The target is a bacterial cache domain-containing protein.

Target sequence: MNKAADLINRKGKEAFQEFRVKGSEWFHGTTYLFVYDMNSKVLLNPAFPAREGTMVTGQKDANGKLFHDALIETAADKGSGWVDYMFPKPGQSTPSHKWTYVKSVKIDGEAGLVGSGFYPD

Starting nanobody binder, numbered sequentially: QVQLQESGGGLVQAGGSLRLSCVASGRTSDLEFMVWFRQAPGKERKFVAAILESSAAYAESVKGRFTISRDNAKNTVHLQMNSLKPEDTAVYYCHSTAGLGRYDYWGKGTQVTVSS

Predicted structure:
């Protein structure tokens, strides 16, 4: 996470091209990075590219949790932290339990967050 | 290469406490997530607790009873387990990743048995 956040803070959106490379240290198995701006827009999701460019405020997981809003609040209020929620594994449509660590970043001078996590089950 | 070694398991009565340790050796400077999982006989491996930097996360079933902590100087992660219940009986595994999950490391596990 610190290496990814440092790349974003230094390179801005240029860092995203590295994060999209399947089989790389950034994207393999169920591990991937995602990036939001603080206006709830998905800037990067290489596992679910159709989500990029969408606004996610108010969206709920399968258990009714406002998980996108929780991720943004955690990064904005604490700078970093953990959030759990239901989300599909890459290549699947059925939601699984996910633990995500998010960290605040600056993306070309604008506030945002970078996240990654794991599926404990 | 990194090796993870768990210790501190054993037999304890319900309501008791145990402190698990996970010592990392080898090229530990790149380790990121440090995670405890547990696996009861015939059950799937389940998440217990995770720590990254100073931020910790807990499974709901252990929140308030277990505390994860990290000693970076000793490359050691601890799991303090208080108010133990028979349902906490499992093999406890230490897990870590490096390179954002590029390298995936597991310990051999330590048995925790909680008698009523």
């Amino acid at each position: 996470m610190n290496k990814a956040a440092d790349l974003i803070n230094r390179k801005g959106k240029e860092a995203f091209q590295e994060f999209r490379v399947k089989g790389s240290e950034w994207f393999h198995g169920t591990t991937y990075l995602f990036v939001y701006d603080m206006n709830s827009k998905v800037l990067l999701n290489p596992a679910f590219p159709a989500r990029e460019g969408t606004m996610v405020t108010g969206q709920k997981d399968a258990n009714g949790k406002l998980f996108h809003d929780a991720l943004i609040e955690t990064a904005a209020d604490k700078g970093s932290g953990w959030v759990d929620y239901m989300f599909p594994k890459p290549g699947q449509s059925t939601p699984s339990h996910k633990w995500t660590y998010v960290k605040s970043v600056k993306i070309d001078g604008e506030a945002g967050l970078v996240g990654s996590g794991f599926y404990p089950d | 290469q990194v090796q993870l070694q768990e210790s501190g398991g054993g037999l304890v009565q319900a309501g008791g406490s145990l402190r698990l340790s996970c010592v990392a050796s080898g090229r530990t400077s790149d380790l990121e997530f440090m995670v405890w999982f547990r696996q009861a006989p015939g059950k799937e491996r389940k998440f217990v607790a995770a720590i990254l930097e100073s931020s910790a996360a807990y499974a709901e079933s252990v929140k308030g009873r277990f505390t994860i902590s990290r000693d970076n100087a000793k490359n050691t992660v601890h799991l303090q387990m208080n108010s133990l219940k028979p349902e906490d009986t499992a093999v406890y595994y230490c897990h870590s990743t490096a390179g954002l999950g590029r390298y995936d490391y597991w310990g051999k596990g330590t048995q925790v048995t909680v008698s009523s």

All structures and effects on binding here are computed predictions, not measurements.

## Variant 1: E53->Y and R102->L

Do E53->Y and R102->L together reduce the binder's affinity for the target?

Prediction: Yes, they reduce it. In the starting design, which is the first parent, E53 in CDR2 hydrogen-bonds to target N2 and Y101 and forms a salt bridge with K103. R102 in CDR3 makes a backbone hydrogen bond to target H28. The variant has no reliable pose, so its contacts are unknown. Losing the salt bridge may matter, but either substitution could be responsible. The parent stays.

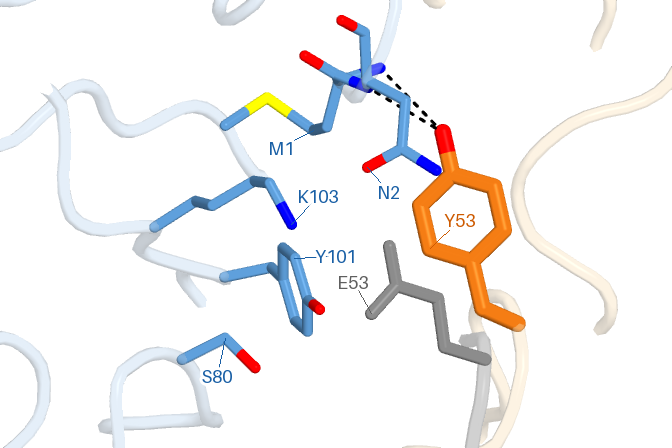
E53->Y near target M1, N2, Y101 and K103, with the old side chain gray, the new one orange and target residues blue. The close-ups each come from a single predicted structure, whose polar contacts are dashed; the description keeps to bonds found in a majority of the models.

## Variant 2: E53->Y and L100->K

Does the variant with E53->Y and L100->K enhance binding to the target?

Prediction: No, it reduces binding. The parent's L100, in CDR3, rests against target W26 and L33 and makes a backbone hydrogen bond to H28. Lysine may suit those hydrophobic neighbours poorly, though the variant cannot be placed with confidence. E53->Y is suspect because it appears in both variants so far, but it is not tested alone. Neither substitution is kept.

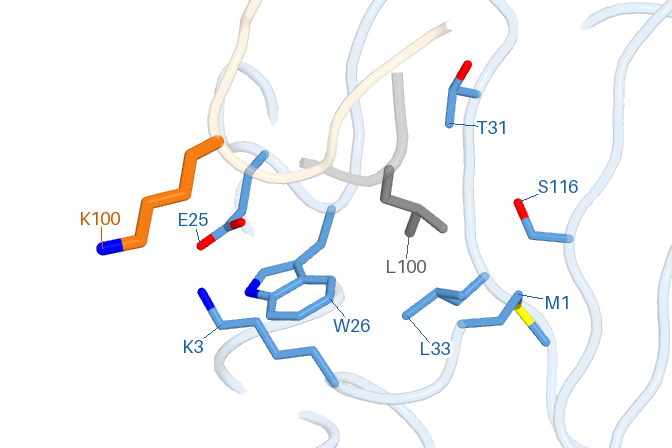
L100->K, overlaid on the parent's pose, near target E25, W26, T31 and L33.

## Variant 3: S55->G and A57->V

How do S55->G and A57->V change binding to the target?

Prediction: They erode binding. In the parent's CDR2, S55 makes a backbone hydrogen bond to target W82, and A57 lies against W82 and W99. Glycine could loosen the loop, or branched valine could crowd the tryptophans. With an uncertain pose and two simultaneous changes, both ideas remain guesses. The parent is unchanged.

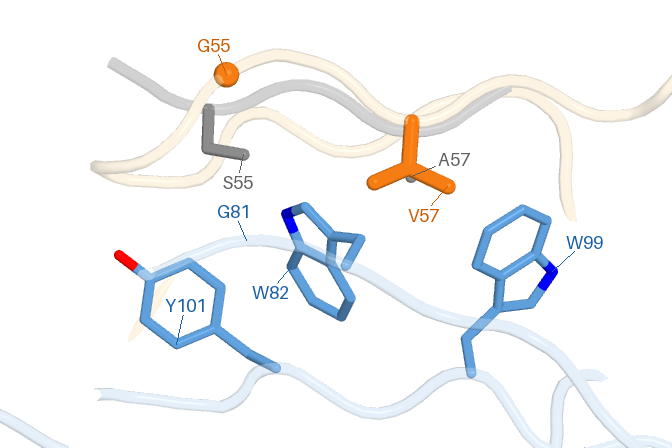
S55->G and A57->V, overlaid on the parent's pose, beside target G81, W82, W99 and Y101.

## Variant 4: F33->Y and S55->D

Are F33->Y and S55->D likely to strengthen binding?

Prediction: Yes, and by a large margin. In CDR1, F33 touches target W82, whereas Y33 reaches both W82 and F118. D55 keeps serine's backbone bond to W82, adds hydrogen bonds to target S80 and Y101, and sits against G81 and Y101. A carboxylate is a good acceptor for such hydroxyl-bearing neighbours.

Elsewhere, binder R102 gains a hydrogen bond to the backbone of target S24, binder E53 loses its bond to Y101, and binder A50 loses its packing against W82 and F118. The gain belongs to the pair of substitutions, and this variant becomes the parent.

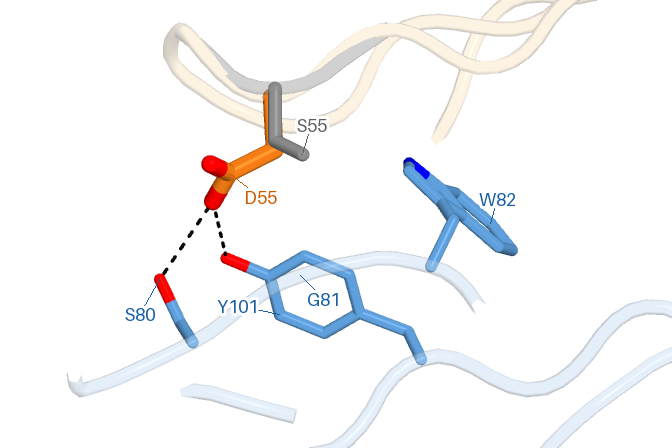
S55->D beside target S80, G81, W82 and Y101.

## Variant 5: Y58->K

Weaker or stronger: the binder with Y58->K?

Prediction: Neither. This CDR2 position only grazes target W99, whether it holds tyrosine or lysine. So marginal a contact probably explains why exchanging a ring for a charge matters little. Y58 stays.

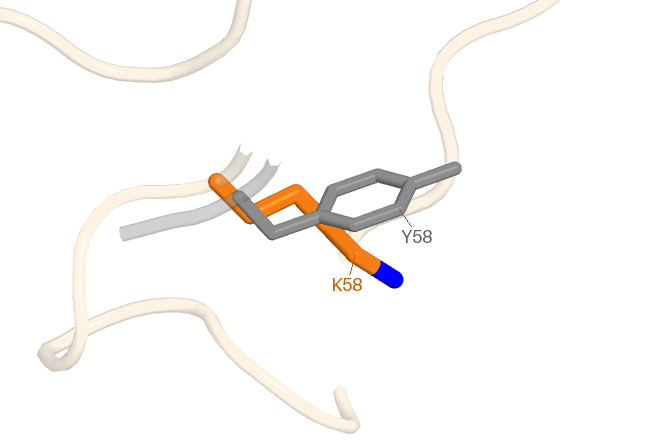
Y58->K, with no target residue near enough to draw.

## Variant 6: A50->V

Does A50->V reduce the binder's affinity for the target?

Prediction: No, it raises it. The parent's A50, in CDR2, hardly reaches target W82 and F118, while valine packs against both. Its two extra methyl groups probably fill a gap beside these aromatic rings and bury more nonpolar surface. V50 is carried forward.

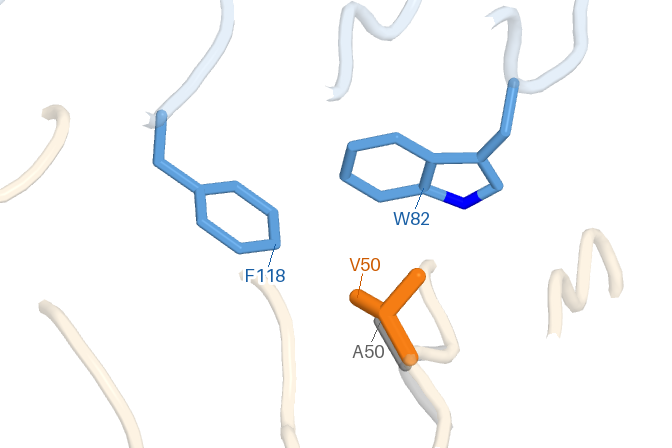
A50->V next to target W82 and F118.

## Variant 7: D55->E

Does the D55->E variant enhance binding to the target?

Prediction: No, it reduces binding. Glutamate keeps the backbone bond to target W82 and lies against S80, G81 and Y101, but aspartate's hydrogen bonds to S80 and Y101 disappear. The charge is the same, so reach seems to be what counts: one extra methylene probably carries the carboxylate out of position. D55 stays.

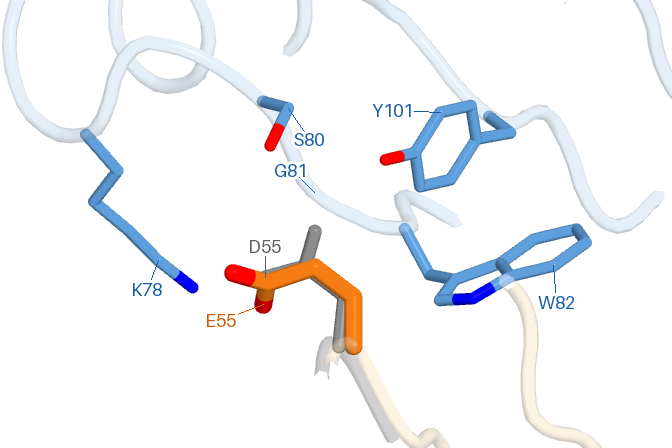
D55->E among target K78, S80, G81, W82 and Y101.

## Variant 8: Y33->L and D55->S

What do Y33->L and D55->S do to binding?

Prediction: They erode it severely. Leucine still touches target W82 and F118, though without tyrosine's flat ring or hydroxyl. Serine retains the backbone bond to W82 and contact with Y101, but loses the hydrogen bonds to target S80 and Y101. Binder E53 regains its bond to Y101, evidently without making up the loss. Both substitutions may contribute, and neither is kept.

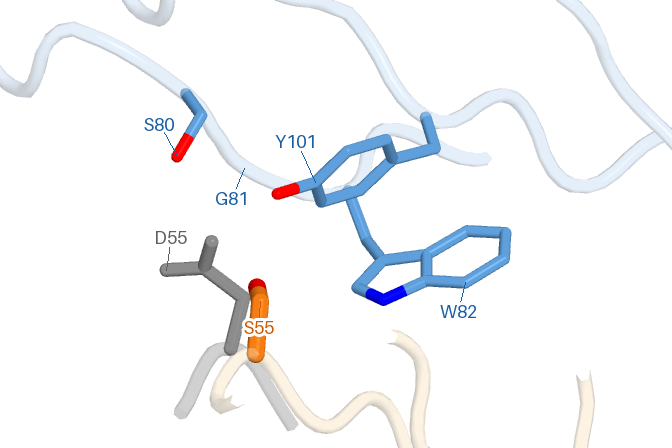
D55->S beside target S80, G81, W82 and Y101.

## Variant 9: A57->G

Is A57->G likely to strengthen binding?

Prediction: Yes, likely. Alanine presses against target W82 and W99, while glycine only brushes them, so added contact cannot explain the gain. Removing the methyl group may relieve crowding or let CDR2 adopt a more comfortable backbone shape. Either idea fits the setback with valine here, although that variant also changed position 55. G57 joins the parent.

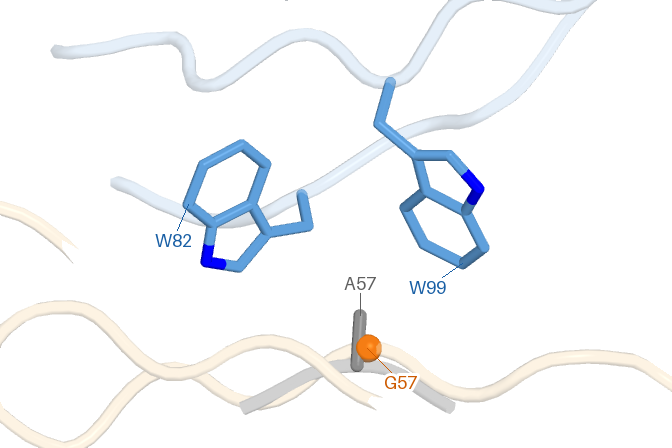
A57->G facing target W82 and W99.

## Variant 10: Y33->F

Weaker or stronger: the binder with Y33->F?

Prediction: Weaker. Both rings lie against target W82 and F118, and the one contact lost is a backbone hydrogen bond from binder G99 to target H28. This single substitution shows that the hydroxyl matters to the prediction, yet it has no evident partner on the target. It may help position CDR3, but the contacts do not settle this. Y33 stays.

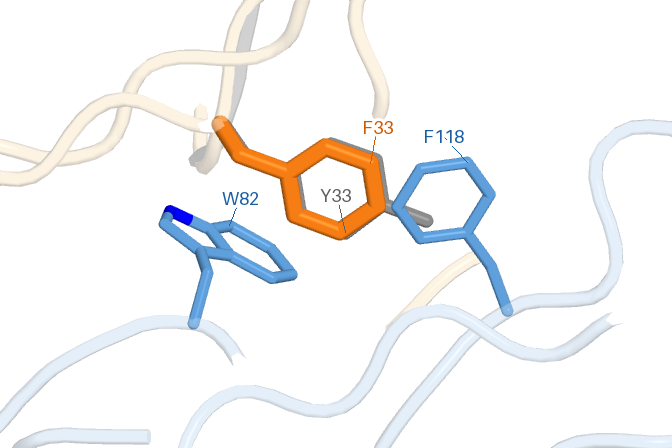
Y33->F against target W82 and F118.

## Variant 11: L52->A

Does L52->A reduce the binder's affinity for the target?

Prediction: No, it leaves it about as is. Alanine at this CDR2 position still touches target W82 and Y101, and the neighbouring binder E53 picks up a salt bridge with target K103. Either leucine's bulk adds little or the salt bridge offsets its removal. The parent keeps L52.

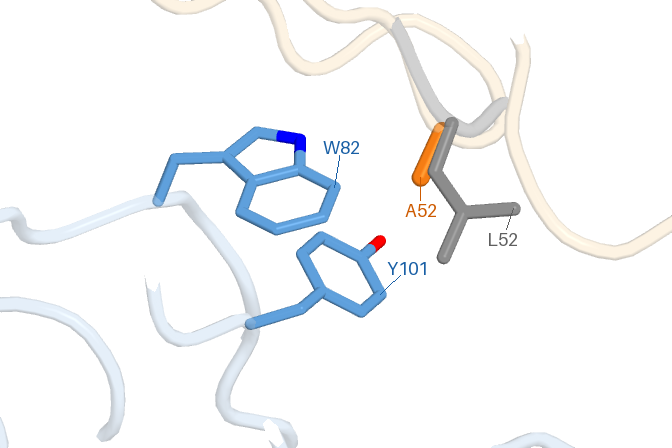
L52->A beside target W82 and Y101.

## Variant 12: S29->F

Does the S29->F variant enhance binding to the target?

Prediction: No, binding is essentially unaltered. Neither side chain at this CDR1 position makes lasting contact with the target, so the ring has nothing there to pack against. Binder L52 gains a contact with target M1, to no clear benefit. S29 stays.

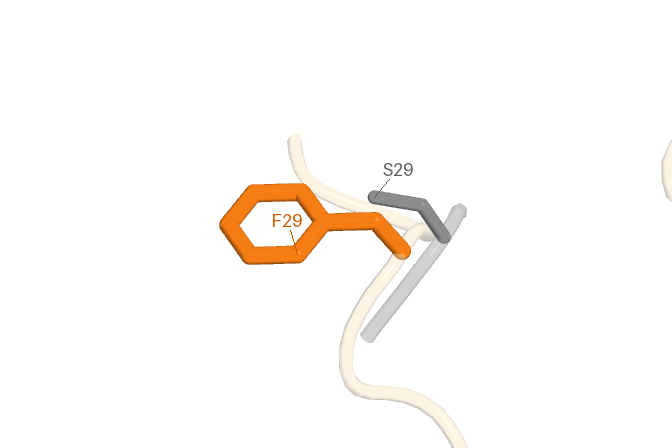
S29->F, with no target residue within drawing range.

## Variant 13: G99->I

How does G99->I change binding to the target?

Prediction: It leaves binding much as it is. In CDR3, isoleucine preserves glycine's backbone hydrogen bond to target H28 and adds contact with E25. A charged loop residue is probably an unrewarding partner for a hydrophobic side chain. The parent keeps G99.

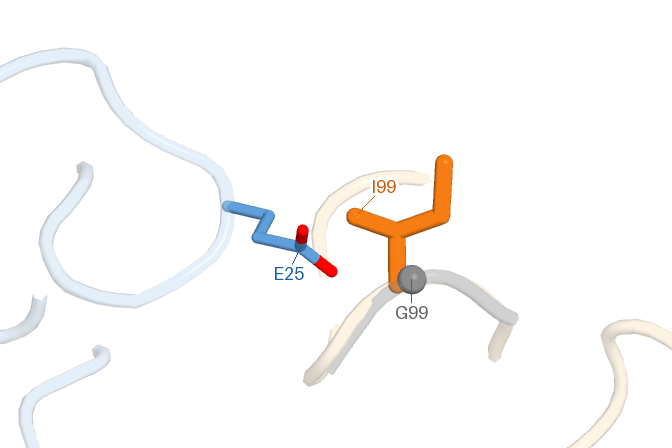
G99->I next to target E25.

## Variant 14: A56->E

Is A56->E likely to strengthen binding?

Prediction: No, it is probably neutral. Although it lies between D55 and G57 in CDR2, this position only skims target W82, before and after the substitution. The new carboxylate finds no partner on the target and presumably faces solvent. A56 stays.

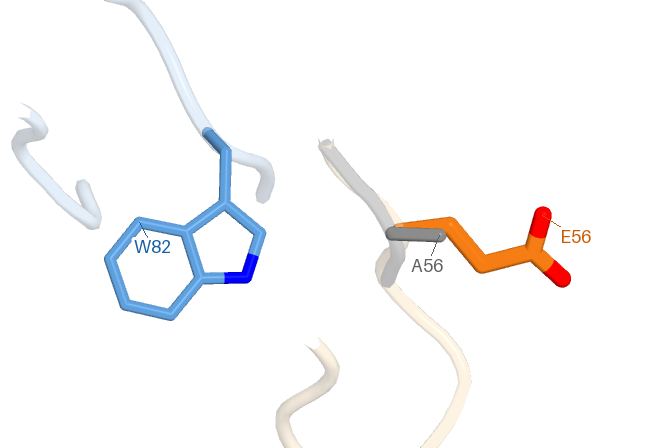
A56->E near target W82.

## Variant 15: Y58->F and R102->Y

Weaker or stronger: the binder with Y58->F and R102->Y?

Prediction: Neither. Position 58 remains at the fringe of target W99. The parent's R102 hydrogen-bonds to the backbone of target G23 and S24 and leans on H28, whereas tyrosine gives up those bonds and lies along S24, E25 and H28. Binder E32, L52 and L100 also gain contacts with target M1. The new contacts may roughly balance the lost bonds, and the parent is unchanged.

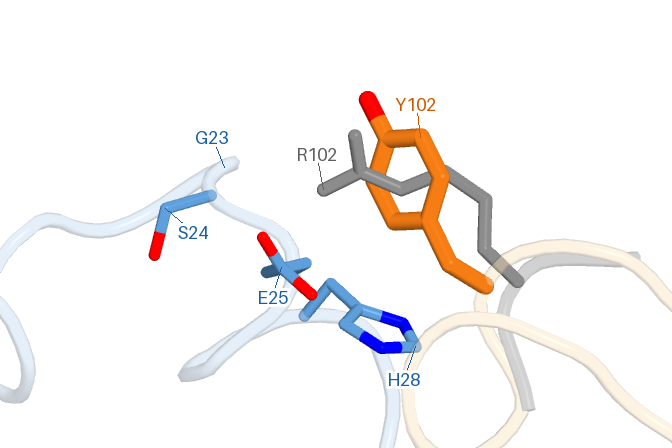
R102->Y beside target G23, S24, E25 and H28.

## Variant 16: M34->F and L100->A

Do M34->F and L100->A together reduce the binder's affinity for the target?

Prediction: No, they raise it. Position 34, in CDR1, has no persistent target contact with either side chain. L100 rests on target W26 and makes backbone hydrogen bonds to H28 and T31, while alanine keeps only the T31 bond and nestles against that residue. Binder G99 also loses its bond to H28.

These contacts do not account for the gain. Alanine may fit the target loop more easily, or phenylalanine may steady the binder from within. Both substitutions are carried forward, with their shares unknown.

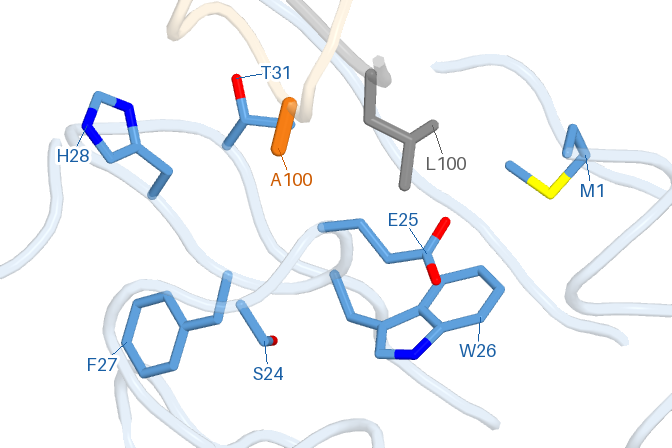
L100->A near target E25, W26, H28 and T31.

## Variant 17: Y33->S

Does the Y33->S variant enhance binding to the target?

Prediction: No, it reduces binding. Serine loses tyrosine's packing against target W82 and F118, and binder A100 shifts from target T31 to E25 and H28. A hydroxyl on a short side chain is apparently not enough. Together with the phenylalanine result, this suggests that the position benefits from both the ring and the hydroxyl at its tip. Y33 stays.

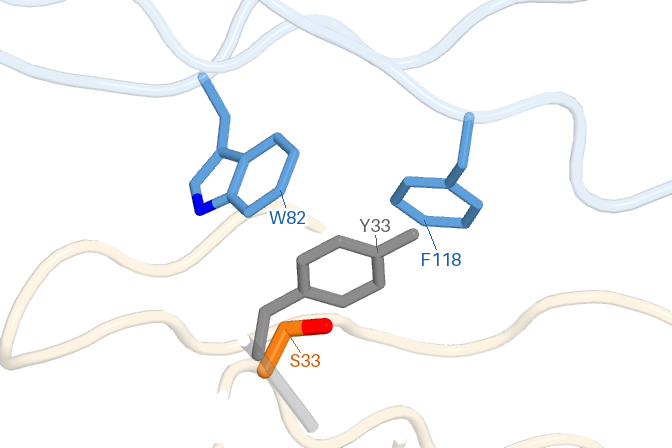
Y33->S opposite target W82 and F118.

## What the predictions favor

The best design overall is variant 16, which carries F33->Y, M34->F, A50->V, S55->D, A57->G and L100->A. It has a confidently modelled interface and is predicted to bind far more strongly than the starting design.

Final sequence: QVQLQESGGGLVQAGGSLRLSCVASGRTSDLEYFVWFRQAPGKERKFVAVILESDAGYAESVKGRFTISRDNAKNTVHLQMNSLKPEDTAVYYCHSTAGAGRYDYWGKGTQVTVSS

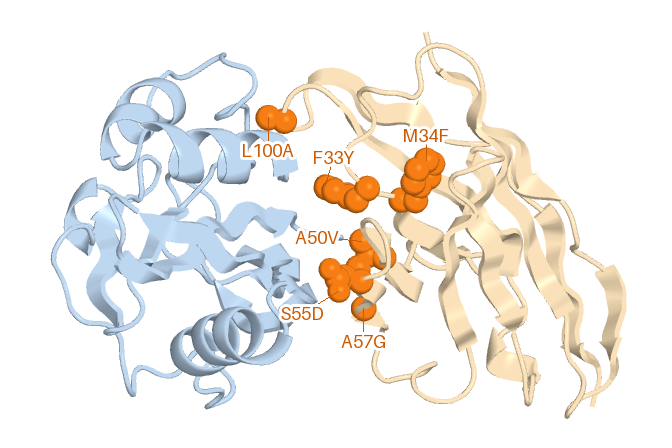
The final complex, with the target pale blue, the binder pale orange and the side chains that differ from the start as orange spheres.

The predictions favor close nonpolar cover of the target's aromatic strand residues. Binder Y33 and V50 share W82 and F118, V35 adds to F118, and L52 lies against W82 and Y101. From the framework, F47 meets target W99, F118 and P120, and F37 meets P120. Size is best chosen position by position: tyrosine at 33, valine over alanine at 50, and glycine over alanine at 57.

Beside this patch, the predictions favor a short carboxylate at binder position 55, where aspartate hydrogen-bonds to target S80 and Y101 and holds W82 through the backbone. Binder E53 bonds to target N2, and CDR3 meets a target loop through A100 at T31 and R102 at G23 and H28. Alanine at 100 is supported only in combination with F34.

The substitutions to avoid, on these predictions, are phenylalanine or serine at binder position 33 and glutamate at 55. Leucine at 33, serine or glycine at 55, tyrosine at 53, valine at 57, lysine at 100 and leucine at 102 fare worse in pairs, so the case against each is less certain. The changes tried at 29, 52, 56, 58 and 99 make little predicted difference.